The surface this binder covers on RNA exonuclease 4 from Prymnesiales includes a positively charged stretch rich in arginine and lysine, and an exposed loop bearing proline, leucine and methionine. The structures and binding changes described here are all computed predictions, not measurements.

Target sequence: MRRPAPLGENKEVTRVLAIDCEMVGSGPLGMDSRLASVSVVNADGNQVYFSYAVGTRPVTDYRTKYSGITPELLEGAPPISQVQQEVASLLHGKLVVGHGLENDFKALGYFHPRILTRDTAHDLPRLLSRAGRPRKLRRITWEFLGLTIQDGEHDPLEDARAALLLYLRYQSDFEALAEARKKDHAQDTPSSPVVALPTEGLVGVPKVGDPSGLASGKKQQ

Starting sequence of the 86-residue minibinder: DDDDDDDEEDEEMLIEIIEELARKLLEMAKKGLKDPEDRKEYEKEVNDEAKELKSRIKDDDDVDVDELEIFERMRKAYKIFLKRLQ

Here is the predicted structure of the unmutated complex.
Amino acid sequence: MRRPAPLGENKEVTRVLAIDCEMVGSGPLGMDSRLASVSVVNADGNQVYFSYAVGTRPVTDYRTKYSGITPELLEGAPPISQVQQEVASLLHGKLVVGHGLENDFKALGYFHPRILTRDTAHDLPRLLSRAGRPRKLRRITWEFLGLTIQDGEHDPLEDARAALLLYLRYQSDFEALAEARKKDHAQDTPSSPVVALPTEGLVGVPKVGDPSGLASGKKQQ
Amino acid sequence: DDDDDDDEEDEEMLIEIIEELARKLLEMAKKGLKDPEDRKEYEKEVNDEAKELKSRIKDDDDVDVDELEIFERMRKAYKIFLKRLQ
């Protein structure tokens, strides 16, 4: 029905980016989760990066019913290490928005500074359960935005847009909480430099893919 | 209203993943763990883990159960099986 849509026509990388990752299984019984796709949208909700990713070990469970990933989609995909490096370069210095970002950063092998992170699963109390636990992105998107996600045809950018729109709707609240945390740490260096990733050799390697054709299988965060 | 239908399908998918992984672990234990008491103890651990994960998915507070956590906890159960084989 009403789905998350872009807010404008800007296609450039912006200071605010929203991300979402999908996983497949490798190793025994398909239990080793590995990055299989990354979606990144800008502050207008437009794609600025998309890629599938393959590891060095075979996929033993595509988790297609949940992930939307099929063998055909991964054919010819770049190595996970290349995707991780490209995404780390893209996210460097940016305010990163998402839902359950700890899992996404783990899959990306990337540490993003907490002061530049806005997580719709954890950061804003009104988005949490009565017990203070993360709520499903699908549910809070419907409750607070009146938008439907994860319904029928899979759109890989949809969850990243939903997280972005939740952030933008409550942006002043998110930023006020982040500012209060900075004041509580007034003697701390505002942040150490982000040093978890290489800073060289990424010129001319933008990756923008078309995420069409993916089945629904969004990971809950 | 669409949210309720999709939530039920997502919950069913997660429960199916838990049950399939647990079933495979139990099959491996039946074939590989020779000591009946060791096998029974392991099987109880797998069943208890699956039950806990399923109850969290059925929680009515719409609490987000991360699929990655499901796989990680079942992977830990697999590592325990490997240790019991030694």
């Amino acid at each position: 029905m009403r789905r998350p849509a872009p807010l404008g026509e800007n296609k450039e990388v912006t200071r605010v980016l929203a991300i979402d990752c999908e996983m497949v299984g490798s190793g025994p019984l398909g239990m080793d989760s590995r990055l299989a796709s990354v979606s990144v949208v800008n502050a207008d909700g437009n794609q600025v990066y998309f890629s599938y990713a393959v590891g060095t070990r075979p996929v033993t469970d595509y988790r297609t019913k949940y992930s939307g990933i099929t063998p055909e989609l991964l054919e010819g995909a770049p190595p996970i290490s290349q995707v991780q490096q490209e995404v780390a370069s893209l996210l460097h210095g940016k305010l990163v928005v998402g839902h359950g970002l700890e899992n996404d950063f783990k899959a990306l092998g990337y540490f993003h500074p907490r002061i530049l992170t806005r997580d719709t699963a954890h950061d804003l109390p009104r988005l949490l359960s009565r017990a203070g636990r993360p709520r499903k992105l699908r549910r809070i998107t419907w409750e607070f935005l009146g938008l439907t996600i994860q319904d029928g045809e899979h759109d890989p950018l949809e969850d990243a847009r939903a997280a972005l729109l939740l952030y933008l709707r409550y942006q002043s609240d998110f930023e006020a909480l982040a500012e209060a945390r900075k004041k509580d740490h007034a003697q701390d260096t505002p942040s150490s430099p982000v040093v978890a990733l290489p800073t060289e050799g990424l010129v001319g390697v933008p990756k923008v893919g078309d995420p069409s054709g993916l089945a629904s299988g969004k990971k809950q965060q | 209203d669409d949210d309720d239908d999709d939530d039920e399908e997502d919950e069913e998918m997660l429960i199916e993943i838990i049950e399939e992984l647990a079933r495979k672990l139990l099959e491996m234990a039946k074939k590989g763990l020779k000591d009946p008491e060791d096998r029974k103890e392991y099987e109880k651990e797998v069943n208890d883990e699956a039950k806990e994960l399923k109850s969290r998915i059925k929680d009515d507070d719409d609490v987000d159960v991360d699929e990655l956590e499901i796989f990680e906890r079942m992977r830990k159960a697999y590592k325990i099986f490997l240790k019991r084989l030694q």

The binder's first helix begins with acidic residues facing the target's Lys136, Arg138 and Arg139, then runs on to its Leu29 and Met31. A binder loop follows target residues Arg133 to Lys136, and the third helix lies against the target's Met31, Asp32 and Arg63. Substitutions are always in the binder and are made on the running best, initially the starting design.

## Design 1

Is a design with Asp6 to Gln, Leu21 to Trp, Asp66 to Thr and Leu68 to Gln predicted to improve on the running best?

No, it is a large step backward, with no reliable binding arrangement. Asp6 had formed a salt bridge with the target's Arg138, while Leu21 and Leu68 touched its Met31 and Asn103. Lost charge, added bulk or added polarity could each contribute.

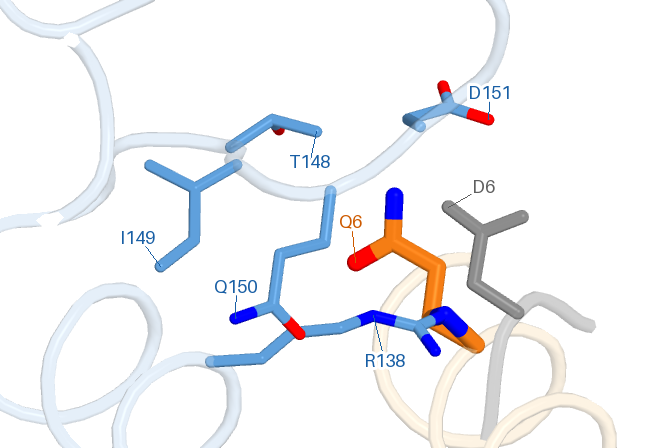
Asp6 to Gln near target Arg138 and Asp151, with the old side chain gray, the new one orange and target residues blue. Throughout, dashed lines are the polar contacts of just the one model drawn; only those that persist from model to model count as bonds in the text.

## Design 2

Should Phe71 to Tyr and Glu72 to Asp go into affinity maturation?

They are optional, since predicted binding is about the same, and the running best stays. In the third helix, Tyr71 keeps the ring's contact with the target's Arg63 and adds its Met31, while position 72 makes no lasting contact either way. Contacts lost elsewhere may offset the gains.

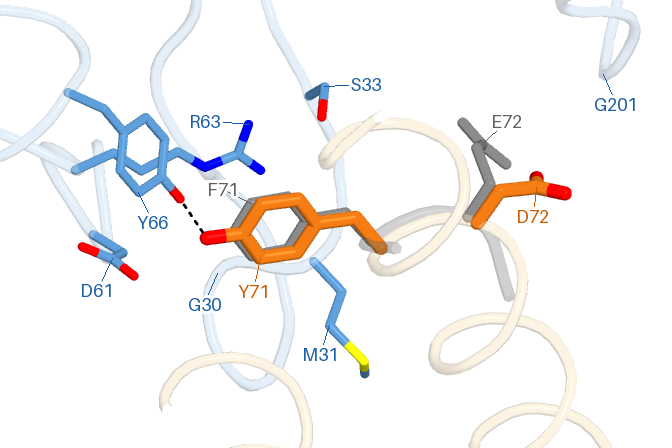
Phe71 to Tyr and Glu72 to Asp, with target Met31 and Arg63.

## Design 3

Do Asp7 to Thr and Lys24 to Tyr reduce affinity?

Yes, predicted affinity falls, and the binder's placement becomes uncertain. Asp7 had paired with the target's Arg138 and Arg139, and Lys24 lay against its Leu29. Neutral threonine cannot form those salt bridges, a plausible cause.

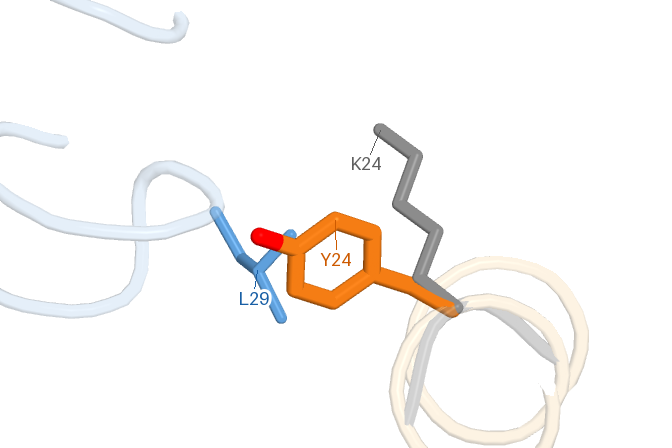
Lys24 to Tyr beside target Leu29, with the variant laid onto the earlier design's pose.

## Design 4

What do Asp3 to Asn, Asp6 to Ser, Glu67 to Gln and Phe71 to Met do to affinity?

Predicted affinity drops sharply, leaving no dependable pose. Both aspartates had paired with the target's Arg138, while Glu67 and Phe71 rested on its Tyr66 and Arg63. Three negative charges and a ring go at once, so blame cannot be assigned.

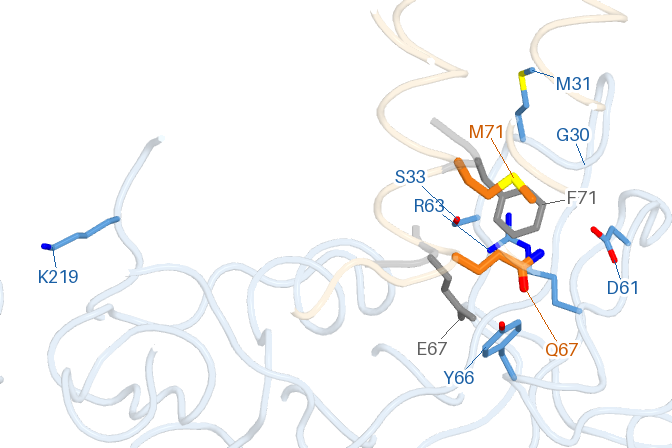
Phe71 to Met and Glu67 to Gln near target Arg63 and Tyr66.

## Design 5

Does a design with Lys24 to Trp and Val63 to Phe bind more tightly than the running best?

No, modelled binding is essentially unchanged, and neither is kept. Trp24 extends the contact with the target's Leu29 to its Pro28 and Met31, while loop position 63 trades the target's Arg133 for Lys136. The binder shifts and loses Asp4's salt bridge, perhaps cancelling the extra packing.

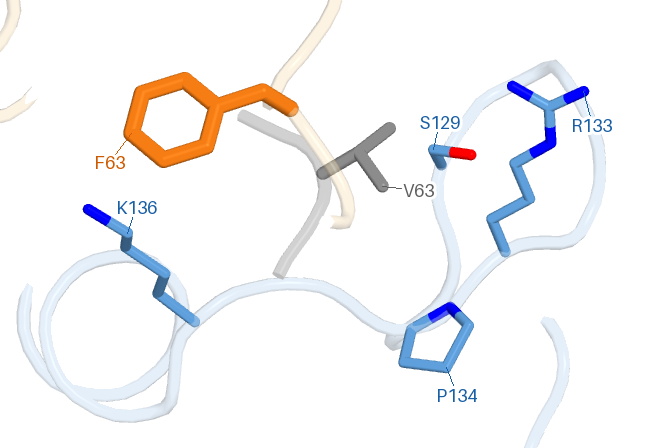
Val63 to Phe near target Arg133 and Lys136.

## Design 6

Are Leu25 to Glu, Asp62 to Gly, Asp64 to Gln and Arg75 to Ala likely to harm binding?

Yes, they are predicted to be very harmful, and no clear pose emerges. Asp62 had paired with the target's Arg135 and Arg139, and Arg75 with its Asp32. Glycine and alanine can do neither job. Asp64's fit against target residues 134 to 136 and Leu25's against target Leu29 may also suffer.

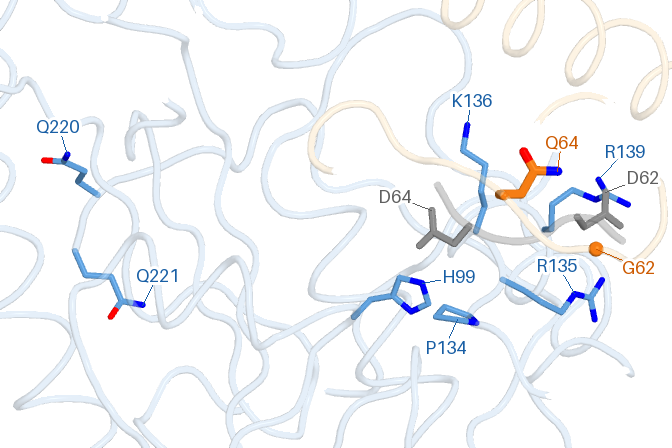
Asp64 to Gln and Asp62 to Gly near target Pro134, Arg135 and Lys136.

## Design 7

Are Asp6 to Pro and Phe71 to Met predicted to be an improvement?

No, they are a major setback, with no trustworthy placement. Proline gives up the salt bridge to the target's Arg138 and may distort the first helix. Methionine lacks the flat ring that lay against the target's Arg63.

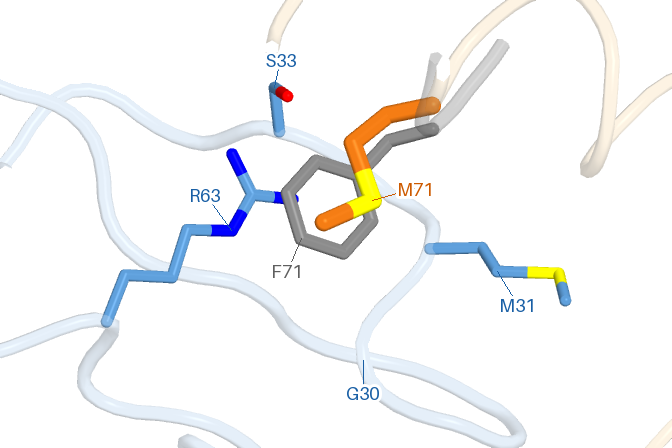
Phe71 to Met near target Met31 and Arg63.

## Design 8

Should Asp3 to Leu, Asp6 to Leu, Glu11 to Gln and Phe71 to Tyr be taken forward?

Yes, they boost predicted binding, and this becomes the running best. Both leucines give up salt bridges to the target's Arg138. Leu3 instead packs against its Arg138, Arg139 and Trp142, and Leu6 against its Arg138 and Asp151, with a backbone hydrogen bond to that arginine. Gln11 loses the pairing with target Lys136, and Tyr71 again adds target Met31.

Arginine's carbon chain offers a packing surface, and removing Asp6 may ease repulsion from target Asp151. Tyr71 brought no gain in design 2, which points toward the first helix without proving it.

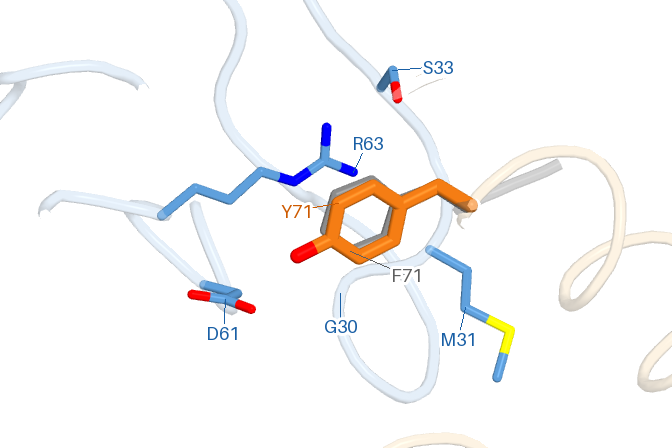
Phe71 to Tyr beside target Met31 and Arg63.

## Design 9

Do Lys24 to Leu, Leu25 to Val, Asp61 to Phe and Glu67 to Arg lower affinity?

Yes, predicted affinity falls steeply, and the pose is unresolved. Positions 24 and 25 had bordered the target's Leu29, Asp61 made a backbone hydrogen bond to its Lys136, and Glu67 grazed its Tyr66. The binder becomes less negative near a positive surface, which may matter.

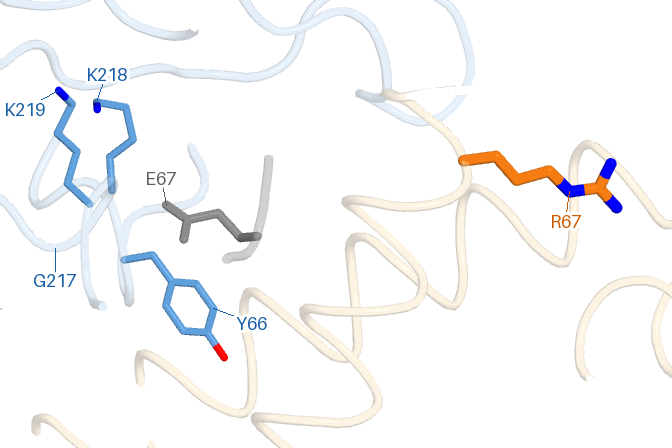
Glu67 to Arg near target Tyr66 and Lys219, with the variant laid onto the earlier design's pose.

## Design 10

How do Asp62 to Glu and Asp64 to Ser affect affinity?

Predicted affinity decreases. Position 62 trades its salt bridge with the target's Arg135 for contact with its Ser129. Ser64 still touches that arginine but loses the backbone hydrogen bond to target Pro134, and the binder shifts. This loop seems to need the right shape as well as charge.

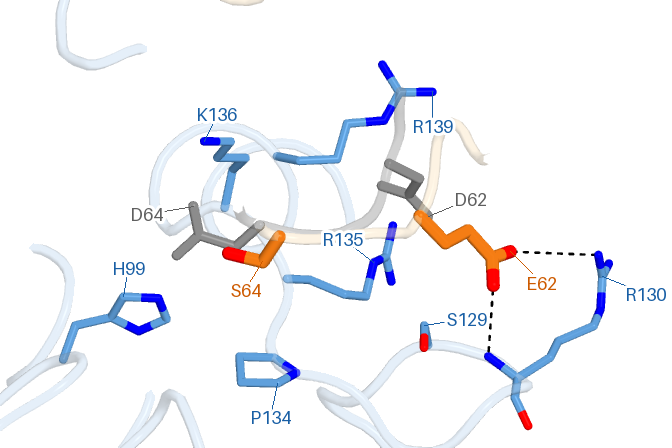
Asp64 to Ser and Asp62 to Glu near target Ser129, Pro134 and Arg135.

## Design 11

Do Glu67 to Asp and Tyr71 to Leu tighten binding?

No, predicted binding is far weaker, with no convincing pose. Glu67 had only brushed the target, whereas Tyr71 packed against its Met31 and Arg63. Like the methionine designs, this suggests position 71 needs a ring, though no design tests that alone.

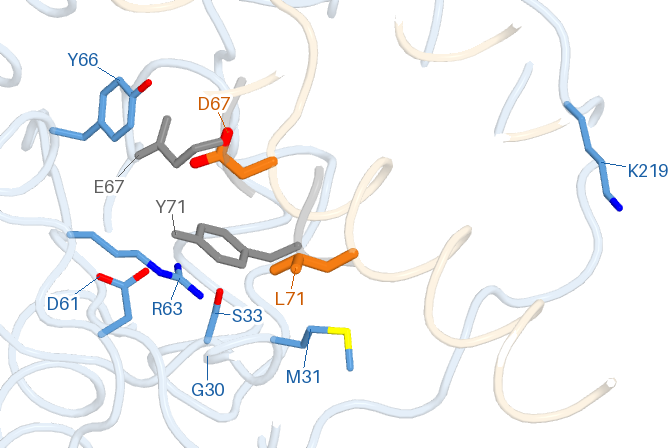
Tyr71 to Leu and Glu67 to Asp near target Met31, Arg63 and Tyr66.

## Design 12

Are Leu6 to Tyr, Asp7 to Asn, Glu67 to Leu and Leu68 to Phe likely to be harmful?

Yes, the predicted harm is large. Tyr6 keeps only its packing against the target's Arg138, and Asn7 loses the salt bridges to Arg138 and Arg139. Leu67 makes no stable contact, while Phe68 adds target Ser33. The binder shifts and Asp10 and Asp62 lose their salt bridges too, probably outweighing that addition.

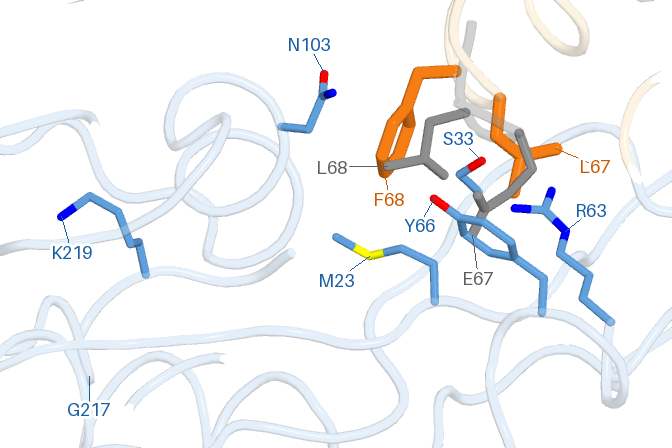
Leu68 to Phe and Glu67 to Leu near target Met23, Ser33 and Asn103.

## Design 13

Are Leu25 to Glu and Arg75 to Thr predicted to improve on the running best?

No, they are a step backward. The binder shifts, bringing both new side chains against the target's Leu29, and Thr75 still touches its Met31. The salt bridge to target Asp32 is gone, however, and a charge sits against a hydrophobic residue. Either could cost binding.

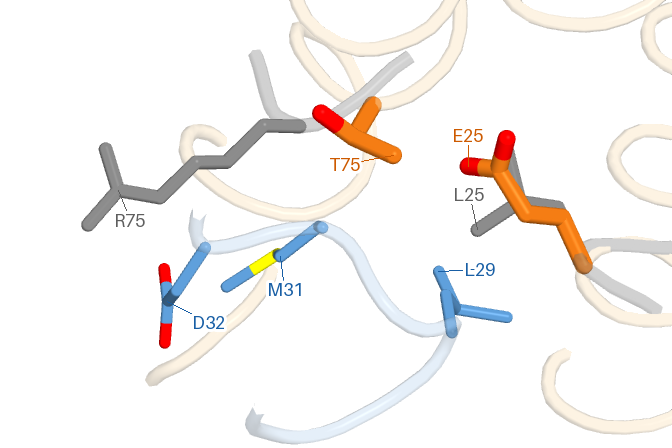
Arg75 to Thr and Leu25 to Glu near target Leu29, Met31 and Asp32.

## Design 14

Do Asp61 to Pro and Val65 to Phe belong in the next round?

Yes, predicted binding improves, giving a new running best. Pro61 retains the backbone hydrogen bond to the target's Lys136, and position 65 has no consistent target contact before or after. The pose shifts, but these contacts do not explain the gain. Proline might stiffen the loop in a useful shape.

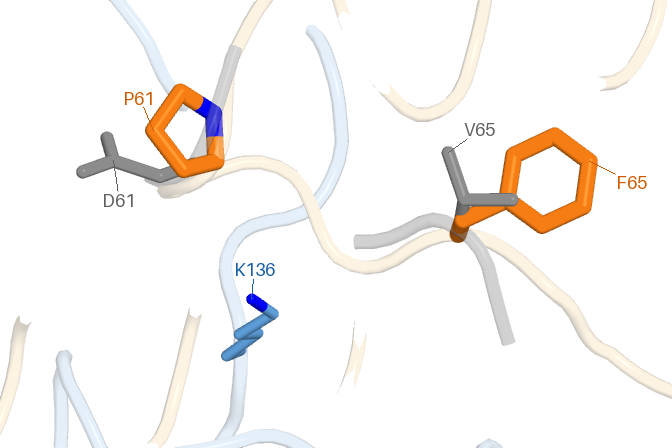
Asp61 to Pro and Val65 to Phe, with target Lys136.

## Design 15

Do Leu3 to Tyr and Asp7 to Gln reduce affinity?

Yes, predicted affinity drops greatly. In a shifted pose, Tyr3 keeps the target's Arg139 and Trp142 but loses its Arg138. Asp7 had paired with target Lys136, Arg138 and Arg139, and neutral Gln7 hardly reaches that cluster, a likely part of the loss.

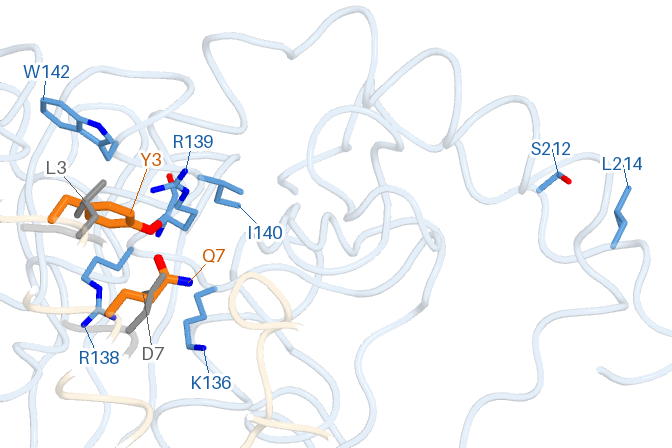
Leu3 to Tyr and Asp7 to Gln near target Lys136, Arg138, Arg139 and Trp142.

## Design 16

What is the effect of Asp7 to Glu, Asp59 to Glu, Asp62 to Ser and Arg75 to Phe?

Predicted affinity decreases substantially. Glu7 keeps its charge but pairs only with the target's Arg139, suggesting that aspartate's shorter reach fits better. Ser62 loses the salt bridge to target Arg135, and Phe75 exchanges the one to target Asp32 for packing against Met31. Glu59, in the second helix, merely grazes the target.

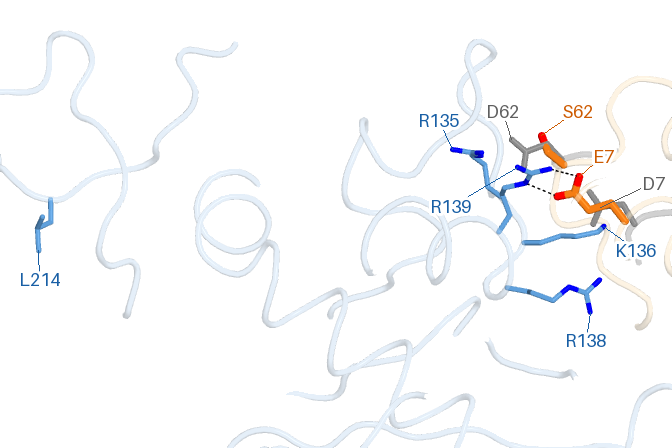
Asp7 to Glu and Asp62 to Ser near target Arg135, Lys136, Arg138 and Arg139.

## Design 17

Does a design with Asp10 to Glu and Arg75 to Lys bind more tightly?

Yes, it is predicted to, and it becomes the running best. Glu10 preserves the salt bridge to the target's Arg138. Lys75 preserves the one to its Asp32 and regains contact with its Met31. Both keep their charge, so a better fit may be responsible, though neither is tested separately.

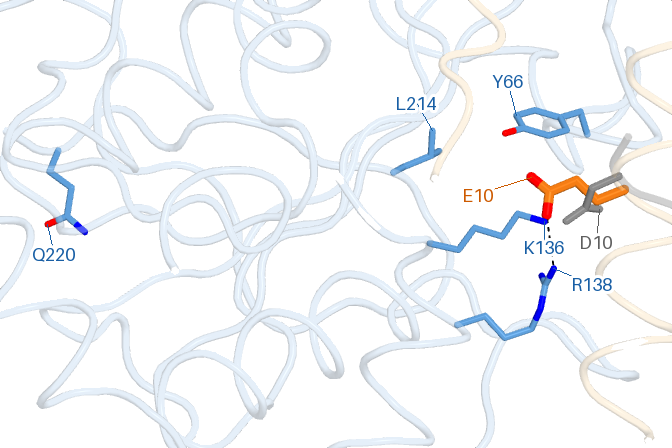
Asp10 to Glu near target Lys136 and Arg138.

## Design 18

Are Asp60 to Asn and Lys75 to Ile likely to hurt binding?

Yes, predicted binding suffers badly. Loop position 60 has no persistent target contact in either form. Ile75 still touches the target's Met31 but cannot pair with its Asp32. That is the likelier cause, since every design with an uncharged residue at 75 fares worse.

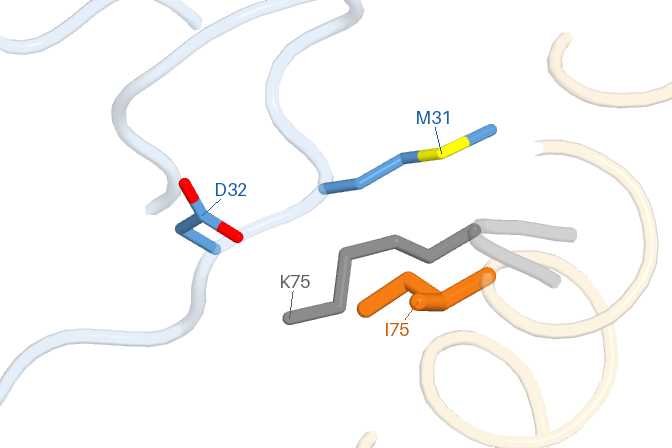
Lys75 to Ile near target Met31 and Asp32.

## What this target favors

Design 17 is the overall best, predicted to bind far better than the start, with a confidently modelled interface. It carries Leu3, Leu6, Glu10, Gln11, Pro61, Phe65, Tyr71 and Lys75.

Final sequence: DDLDDLDEEEQEMLIEIIEELARKLLEMAKKGLKDPEDRKEYEKEVNDEAKELKSRIKDDPDVDFDELEIYERMKKAYKIFLKRLQ

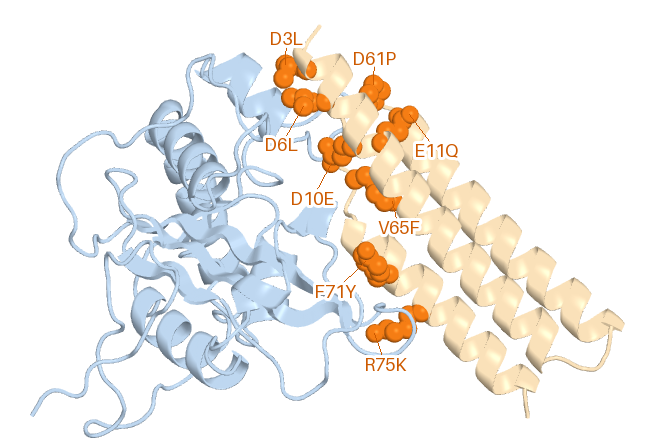
The final complex, with the target pale blue, the binder pale orange and side chains that differ from the start as orange spheres.

Every design combines substitutions, so preferences at single positions are inferences. In the first helix, the predictions favor leucines at 3 and 6 packing around the target's Arg138, with Asp4, Asp7 and Glu10 supplying negative charge to its basic cluster. In the loop, they favor Pro61, Asp62 and Asp64 along target residues 134 to 136. In the third helix, they favor an aromatic ring at 71 against the target's Met31 and Arg63, and a positive side chain at 75 for its Asp32. Leu21, Leu25 and Tyr78 help cover the target's hydrophobic loop.

The predictions argue against replacing Asp7 or Asp62, even with glutamate, against tyrosine at 3 or 6, and against removing the ring at 71 or the charge at 75. Extra hydrophobic contact does not appear to repay the loss of the salt bridges at 7, 62 and 75.